# Side-chain replacements in a minibinder against a TetR-family regulator

The target is a TetR-family regulatory protein from Tenacibaculum. Its site is a largely helical surface on which nonpolar side chains lie among lysines and acidic residues.

Target sequence: MTDKQQRILEVALQLFAKEGYNSVTTAKIAKEACVSEGLIFKHFKNKEGLLEAIKQLLKEKLDKIGEELLLIKDPKLILKRAIEIIFEIDKEDYDCWKLQYQLKMDPNFNAFENKKPFIHLLTGVFEKLGYEDPSQEAFLFYYINDTTFLQLLEGNISDKEGYKQFLFKKYKLI

Starting design, a 74-residue minibinder: MTVKEFKEAVREFLEENPELREAMREQFKDPDLVHSPVIDAIVEEAQEYVKKKGGDWDAAIVGYALHKAIEDSQ

Folding the sequences together gives this model.
């Protein structure tokens, strides 16, 4: 990917995250990225093509997280790591994850989520840990983790370390 | 076996067993269904396939990879 292609993607991602996909035009992206609209068309065809390129970047980030969890054999450590990851997100990635949330909330975007894969993995984890209803525990953990991540992105958790430790205690990980 | 090799083996399993791939896709029409006798049986088959390729991967991880492969092919 060229430097100009990367700049277009970064600017588009920021604008989509801050203003919403539907309200952002290629003209605005071109202006903010200091390129012509023709260059955006050349590389991405249109706004939809630009979104698909961004969705692929988001998928790569999600897949990398999943691969990290696959390397862990200890079921308690899988849960602990899944919690830790949402508290470790770099601020430079906040727009990226805010956009991911917007995309997954509207089925028309067909966003990559990895929900079923993670719940299947987590069911096996809760089975190994001896929980009575591993499938329901996996769904619960997924939604707690997902909602906590949203609240972190929105700035609604003032004591991040305290809340992380609360989750560790809730799941008996410390 | 590396994670890359494992993921490739799971993809190969699905390509070699299109009837199982389609059975799994049918199960996926229920947005809340993650486990079923059909899904669990396919996970066991994939686990054996991976084992024959030199991998000894836990069923939960194989199930993760199968679900992922089906979702990525949509």
């Amino acid at each position: 990917m060229t430097d100009k292609q990367q700049r277009i993607l970064e600017v588009a991602l920021q604008l989509f995250a801050k203003e919403g996909y539907n309200s952002v035009t290629t003209a605005k992206i071109a202006k903010e990225a200091c390129v012509s609209e023709g260059l955006i068309f050349k590389h991405f065809k249109n706004k939809e093509g630009l979104l698909e390129a961004i969705k692929q970047l988001l998928k790569e980030k999600l897949d990398k997280i999943g691969e990290e969890l696959l390397l862990i054999k200890d079921p308690k450590l899988i849960l602990k790591r899944a919690i830790e990851i949402i508290f470790e997100i770099d601020k430079e990635d906040y727009d990226c994850w805010k956009l991911q949330y917007q995309l997954k909330m509207d089925p028309n975007f067909n966003a990559f989520e990895n929900k079923k894969p993670f719940i299947h993995l987590l069911t096996g984890v809760f089975e190994k840990l001896g929980y009575e209803d591993p499938s329901q525990e996996a769904f619960l953990f997924y939604y707690i983790n997902d909602t906590t991540f949203l609240q972190l992105l929105e700035g609604n958790i003032s004591d991040k370390e305290g809340y992380k430790q609360f989750l560790f205690k809730k799941y008996k990980l410390i | 076996m590396t994670v890359k090799e494992f993921k490739e083996a799971v993809r190969e399993f699905l390509e070699e067993n299109p009837e199982l791939r389609e059975a799994m896709r049918e199960q996926f029409k229920d947005p809340d269904l993650v486990h079923s006798p059909v899904i669990d049986a396919i996970v066991e088959e994939a686990q054996e396939y991976v084992k024959k390729k030199g991998g000894d991967w836990d069923a939960a991880i194989v199930g993760y990879a199968l679900h992922k492969a089906i979702e990525d092919s949509q």

Binder helix 4 lies across target L70, P117, F118 and L121, while the loop after helix 2 meets target K116, I119, H120, T123 and F139. Binder helix 1 reaches target E67 and L71. All structures and binding effects described here are computed predictions, not experimental findings.

## H35R

Replacing binder loop residue H35 with arginine raises predicted affinity. The histidine touches target H120 and hydrogen-bonds to T123. Arginine gives up that bond, stays against H120 and forms a salt bridge with target E127, which its length and positive charge probably make possible. This variant becomes the working design.

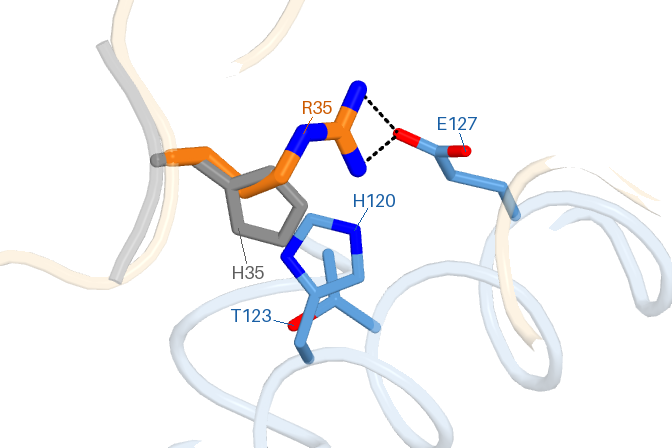
H35R, with the old side chain in gray, the new one in orange and target H120, T123 and E127 in blue. Here and below, any dashes link polar atoms that lie close in one sampled model; the discussion ignores those that don't recur across predictions.

## F28H

F28H, in binder helix 2, is favored by the calculation. Phenylalanine only grazes target K116, whereas histidine makes a backbone hydrogen bond to it. The new bond may outweigh the loss of hydrogen bonds from binder V34 and H67 to target H120. The working design now carries H35R/F28H.

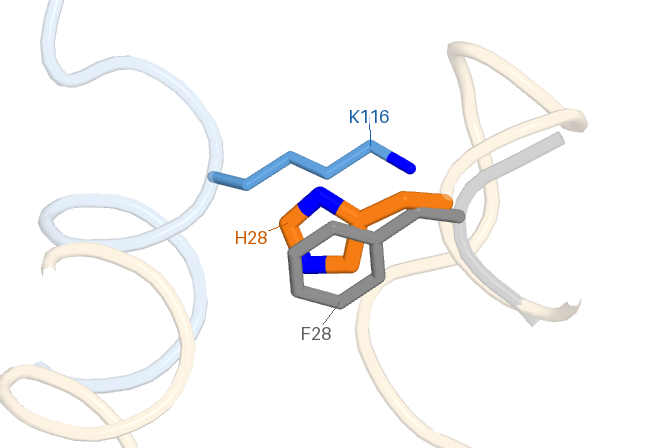
F28H beside target K116.

## H67N

In binder helix 4, H67N is predicted to be neutral and is not kept. The smaller asparagine retains contact with target K116 and P117 but no longer reaches H120. Binder V34 and R35 also lose contacts, perhaps offset by new hydrogen bonds to target H120 and N114.

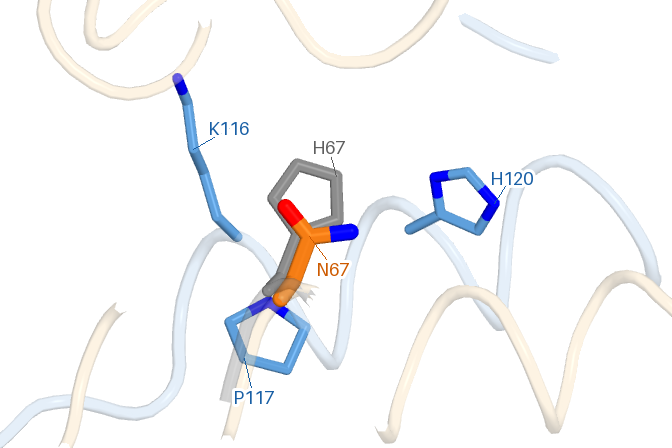
H67N with target K116, P117 and H120.

## A59Q

Predicted affinity is essentially unchanged by A59Q in binder helix 4, so alanine stays. Both residues only brush target H120, and the longer polar side chain finds no new partner.

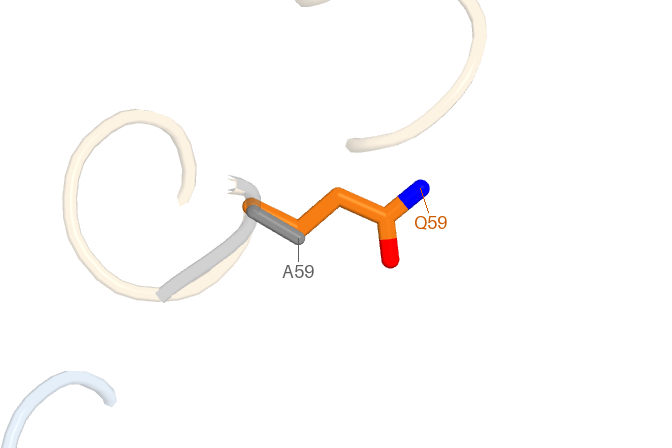
A59Q, with no target residue near enough to draw.

## L33P

The binder loop variant L33P ranks worse and is dropped. Leucine's backbone hydrogen bond to target K116 disappears, along with that of binder H28, and binder V34 loses contact with target F139. Proline restricts backbone geometry and probably distorts the loop around the lysine.

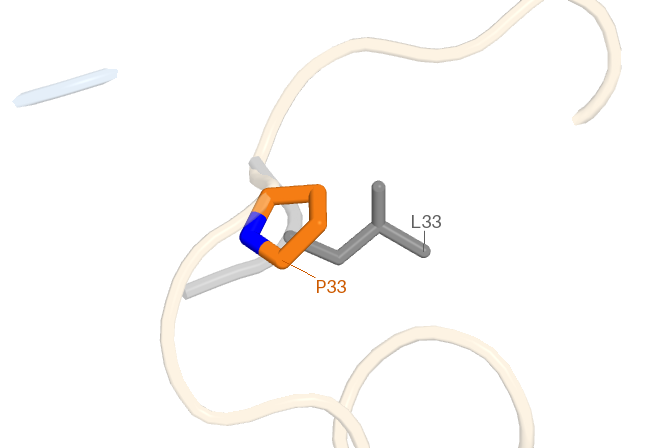
L33P, with no target residue within drawing range.

## Q27F

With Q27F in binder helix 2, predicted affinity falls. Phenylalanine rests against target K116, which glutamine scarcely reaches, but binder H28 loses its bond to that lysine and V34 loses contact with target K116 and H120. The ring appears to displace more useful interactions than it adds, and glutamine is retained.

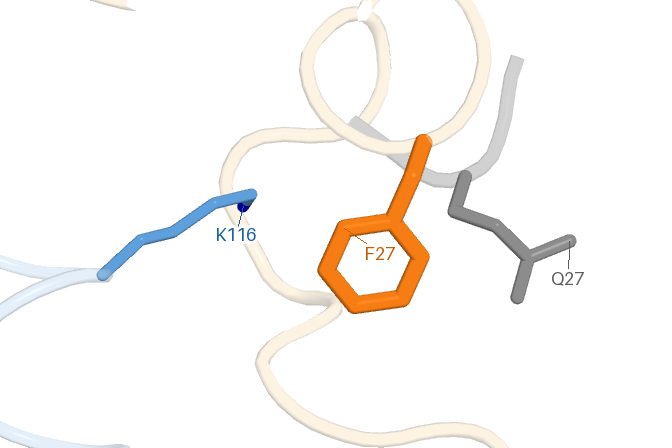
Q27F next to target K116.

## D58L

D58L, in the binder loop before helix 4, is predicted to be strongly deleterious. Aspartate forms a salt bridge with target K128, while leucine has no lasting target contact. Binder H28, V34 and R35 also lose interactions. Removal of the charge pair is a likely cause, and D58 stays.

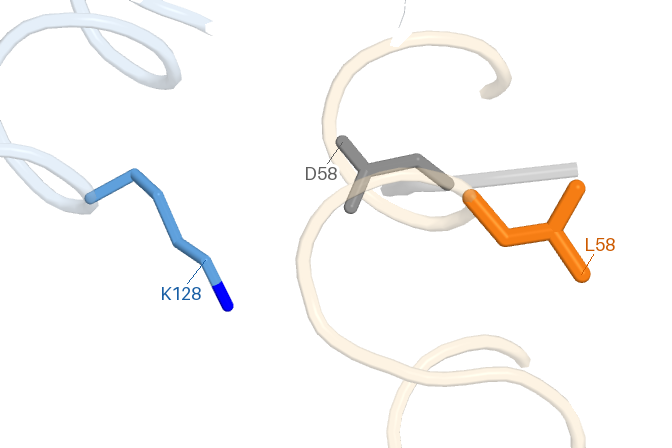
D58L with target K128.

## A59G

A59G in binder helix 4 ranks about level with the working design and is not adopted. Glycine, like alanine and glutamine, has only marginal contact with target H120, suggesting that this side chain contributes little to the interface.

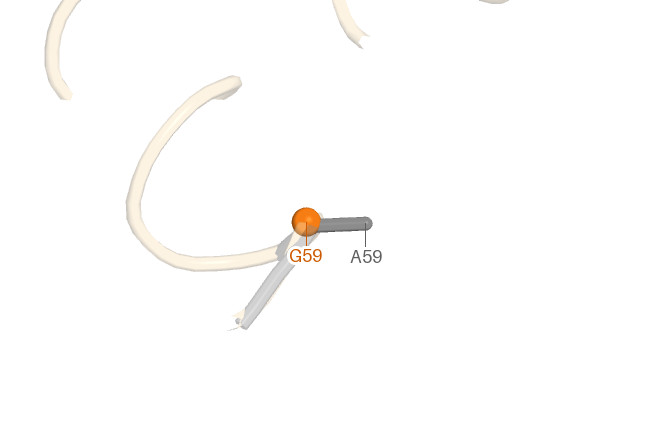
A59G, with no target residue close enough to appear.

## R35F/V43H

Predicted affinity is much lower when R35F in the binder loop is combined with V43H in helix 3. Phenylalanine spreads over target I119, H120, T123 and S135 but cannot form arginine's salt bridge with E127. Binder H43 settles against target H120, which valine hardly meets.

Despite new polar contacts elsewhere, binder A60 and Y64 lose contact with target L121, and binder K68 loses its hydrogen bond to target N114. The extra surface seems not to repay these losses, though neither replacement is tested alone. Both are discarded.

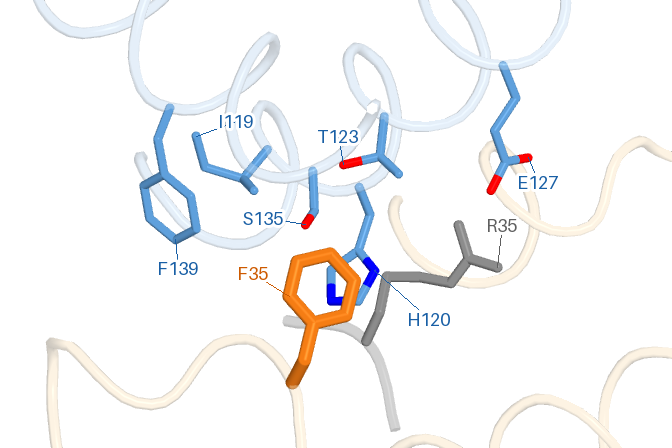
R35F with target I119, H120, T123, E127, S135 and F139.

## I61L/D72M

The calculation disfavors I61L/D72M, both in binder helix 4. Leucine keeps isoleucine's contact with target L70 and adds L121. Methionine removes a repulsion from target D63, but reduces the salt bridge with target K59 to simple contact. Binder H28 also loses its bond to target K116. The lost polar interactions may be responsible, although the two replacements cannot be separated. Neither is kept.

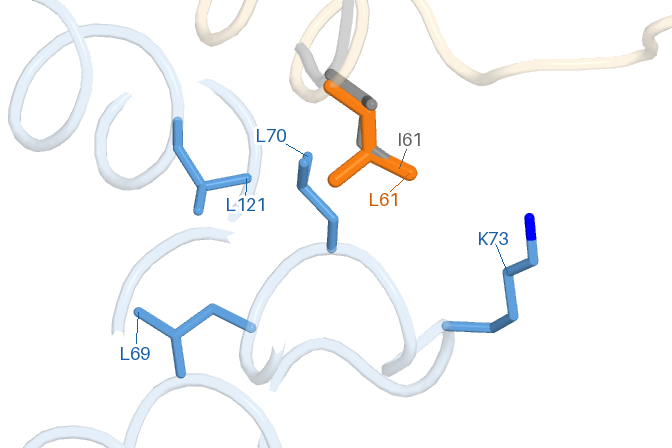
I61L among target L69, L70, K73 and L121.

## L33V/H67Y

Pairing L33V in the binder loop with H67Y in helix 4 is predicted to be neutral. Valine preserves the backbone bond to target K116 that proline loses, and tyrosine covers target K116, P117 and H120 as histidine does. New backbone bonds from binder Q27 and A60 bring no evident net gain, and the working design stands.

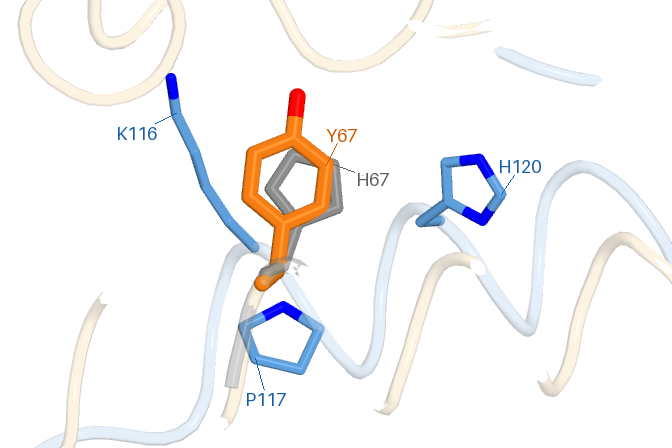
H67Y against target K116, P117 and H120.

## R35Q/Y64L

R35Q/Y64L, in the binder loop and helix 4, ranks far worse and is rejected. Glutamine touches target T123 but loses H120 and the E127 salt bridge. Leucine keeps tyrosine's contacts with target L70, P117 and L121 but misses F118. Either loss could matter. Both variants that remove R35 fare much worse, which is consistent with a role for its charge.

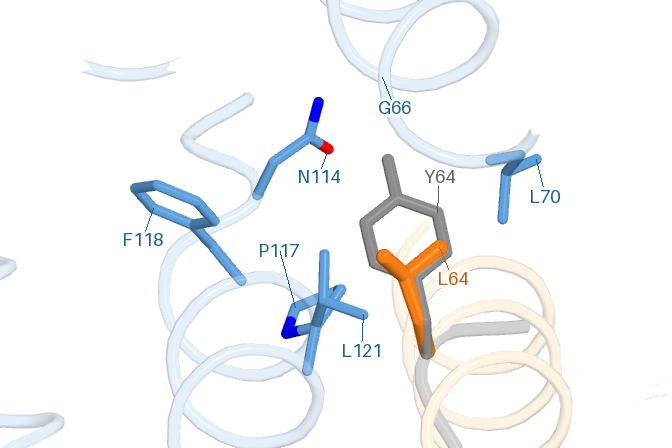
Y64L with target G66, L70, N114, P117, F118 and L121.

## P31V

The calculation is indifferent to P31V in the binder loop. Proline and valine each only skim target K116, so the proline ring seems dispensable here. With nothing gained, P31 remains.

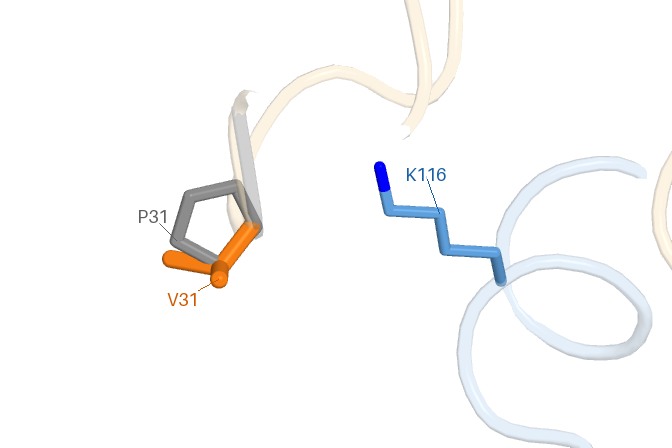
P31V near target K116.

## D32N

Predicted affinity holds steady with the neighboring loop replacement D32N, which is not carried forward. Aspartate and asparagine both lie at the fringe of target F139, and removing the charge breaks no salt bridge.

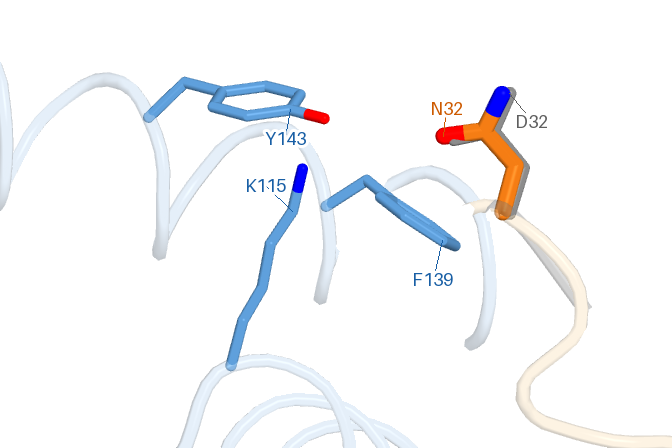
D32N with target K115, F139 and Y143.

## F6L/I61V

Predicted affinity rises with F6L in binder helix 1 and I61V in helix 4. Neither residue at position 6 makes sustained target contact, and valine meets target L70 as isoleucine does. The gain in contact is between binder V3 and target L70. Smaller side chains may let helix 1 settle closer, but neither replacement can be credited alone. Both enter the working design.

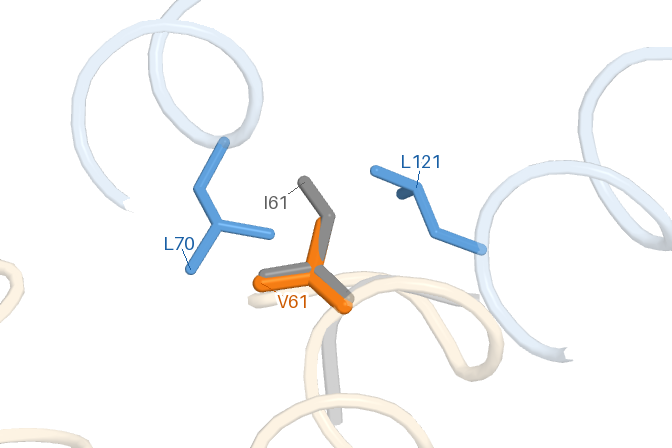
I61V beside target L70 and L121.

## D32A

D32A in the binder loop ranks about the same as the updated working design and is left out. Alanine, like aspartate, hardly reaches target F139. Together with D32N, this suggests that position 32 needs no charge.

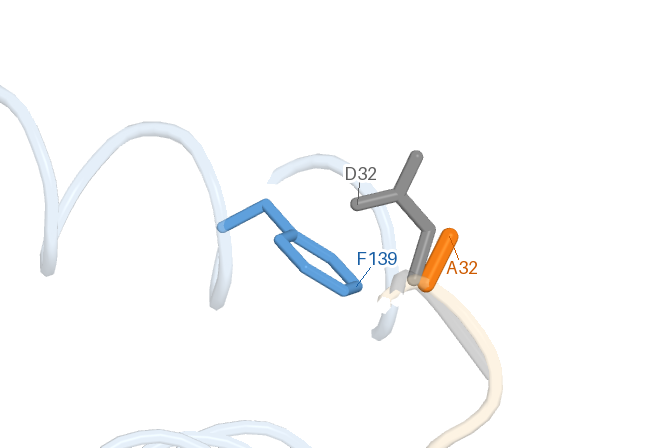
D32A near target F139.

## V61A/E71Y

V61A/E71Y in binder helix 4 is predicted to be neutral and is not retained. Alanine largely withdraws from target L70, which binder W57 now touches. Tyrosine trades glutamate's contact with target P117 for E113 and N114, while binder K68 loses its hold on N114. These gains and losses may cancel.

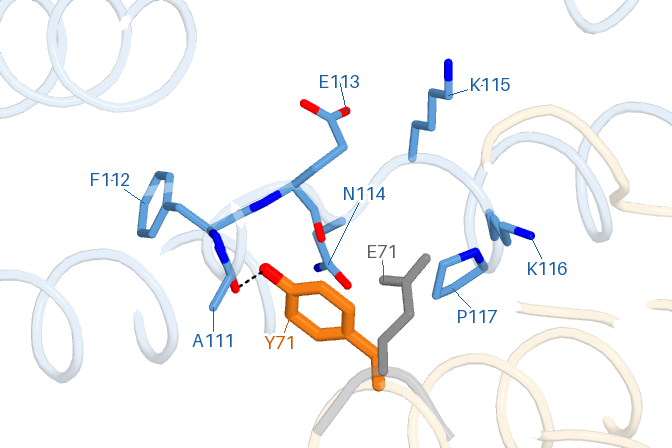
E71Y with target residues A111 through P117.

## The final design

The best design overall is F6L/F28H/H35R/I61V. It ranks far better than the starting design, and its interface is predicted with confidence.

Final sequence: MTVKELKEAVREFLEENPELREAMREQHKDPDLVRSPVIDAIVEEAQEYVKKKGGDWDAAVVGYALHKAIEDSQ

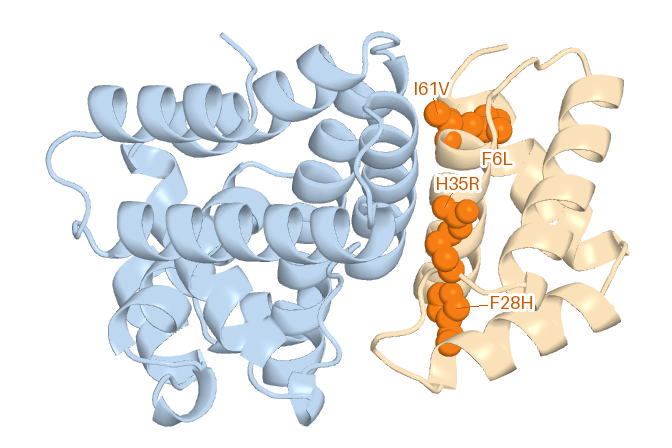
The final complex, with the target in pale blue, the binder in pale orange and side chains that differ from the start as orange spheres.

## What the predictions favor

The predictions favor a nonpolar center surrounded by complementary charges. The best-supported pairs are binder R35 with target E127 and binder D58 with target K128. Binder K7, K68 and D72 also pair with target E67, D63 and K59, respectively, although their contributions are not isolated.

At the center, binder V3, A60, V61 and Y64 together cover target L70, L71, P117, F118 and L121. Paired replacements tentatively support a large aromatic at binder position 64 and a compact nonpolar residue at 61 alongside L6. Target K116 is best met by backbone hydrogen bonds from binder H28, D30 and L33, with the nonpolar V34 beside it. Binder positions 31, 32, 59 and 67 tolerate the replacements tried.

The calculation argues against proline at binder position 33, a bulky ring at 27, and exchanging salt-bridging residues for uncharged ones. Added nonpolar contact does not improve the ranking in variants that also lose these polar interactions.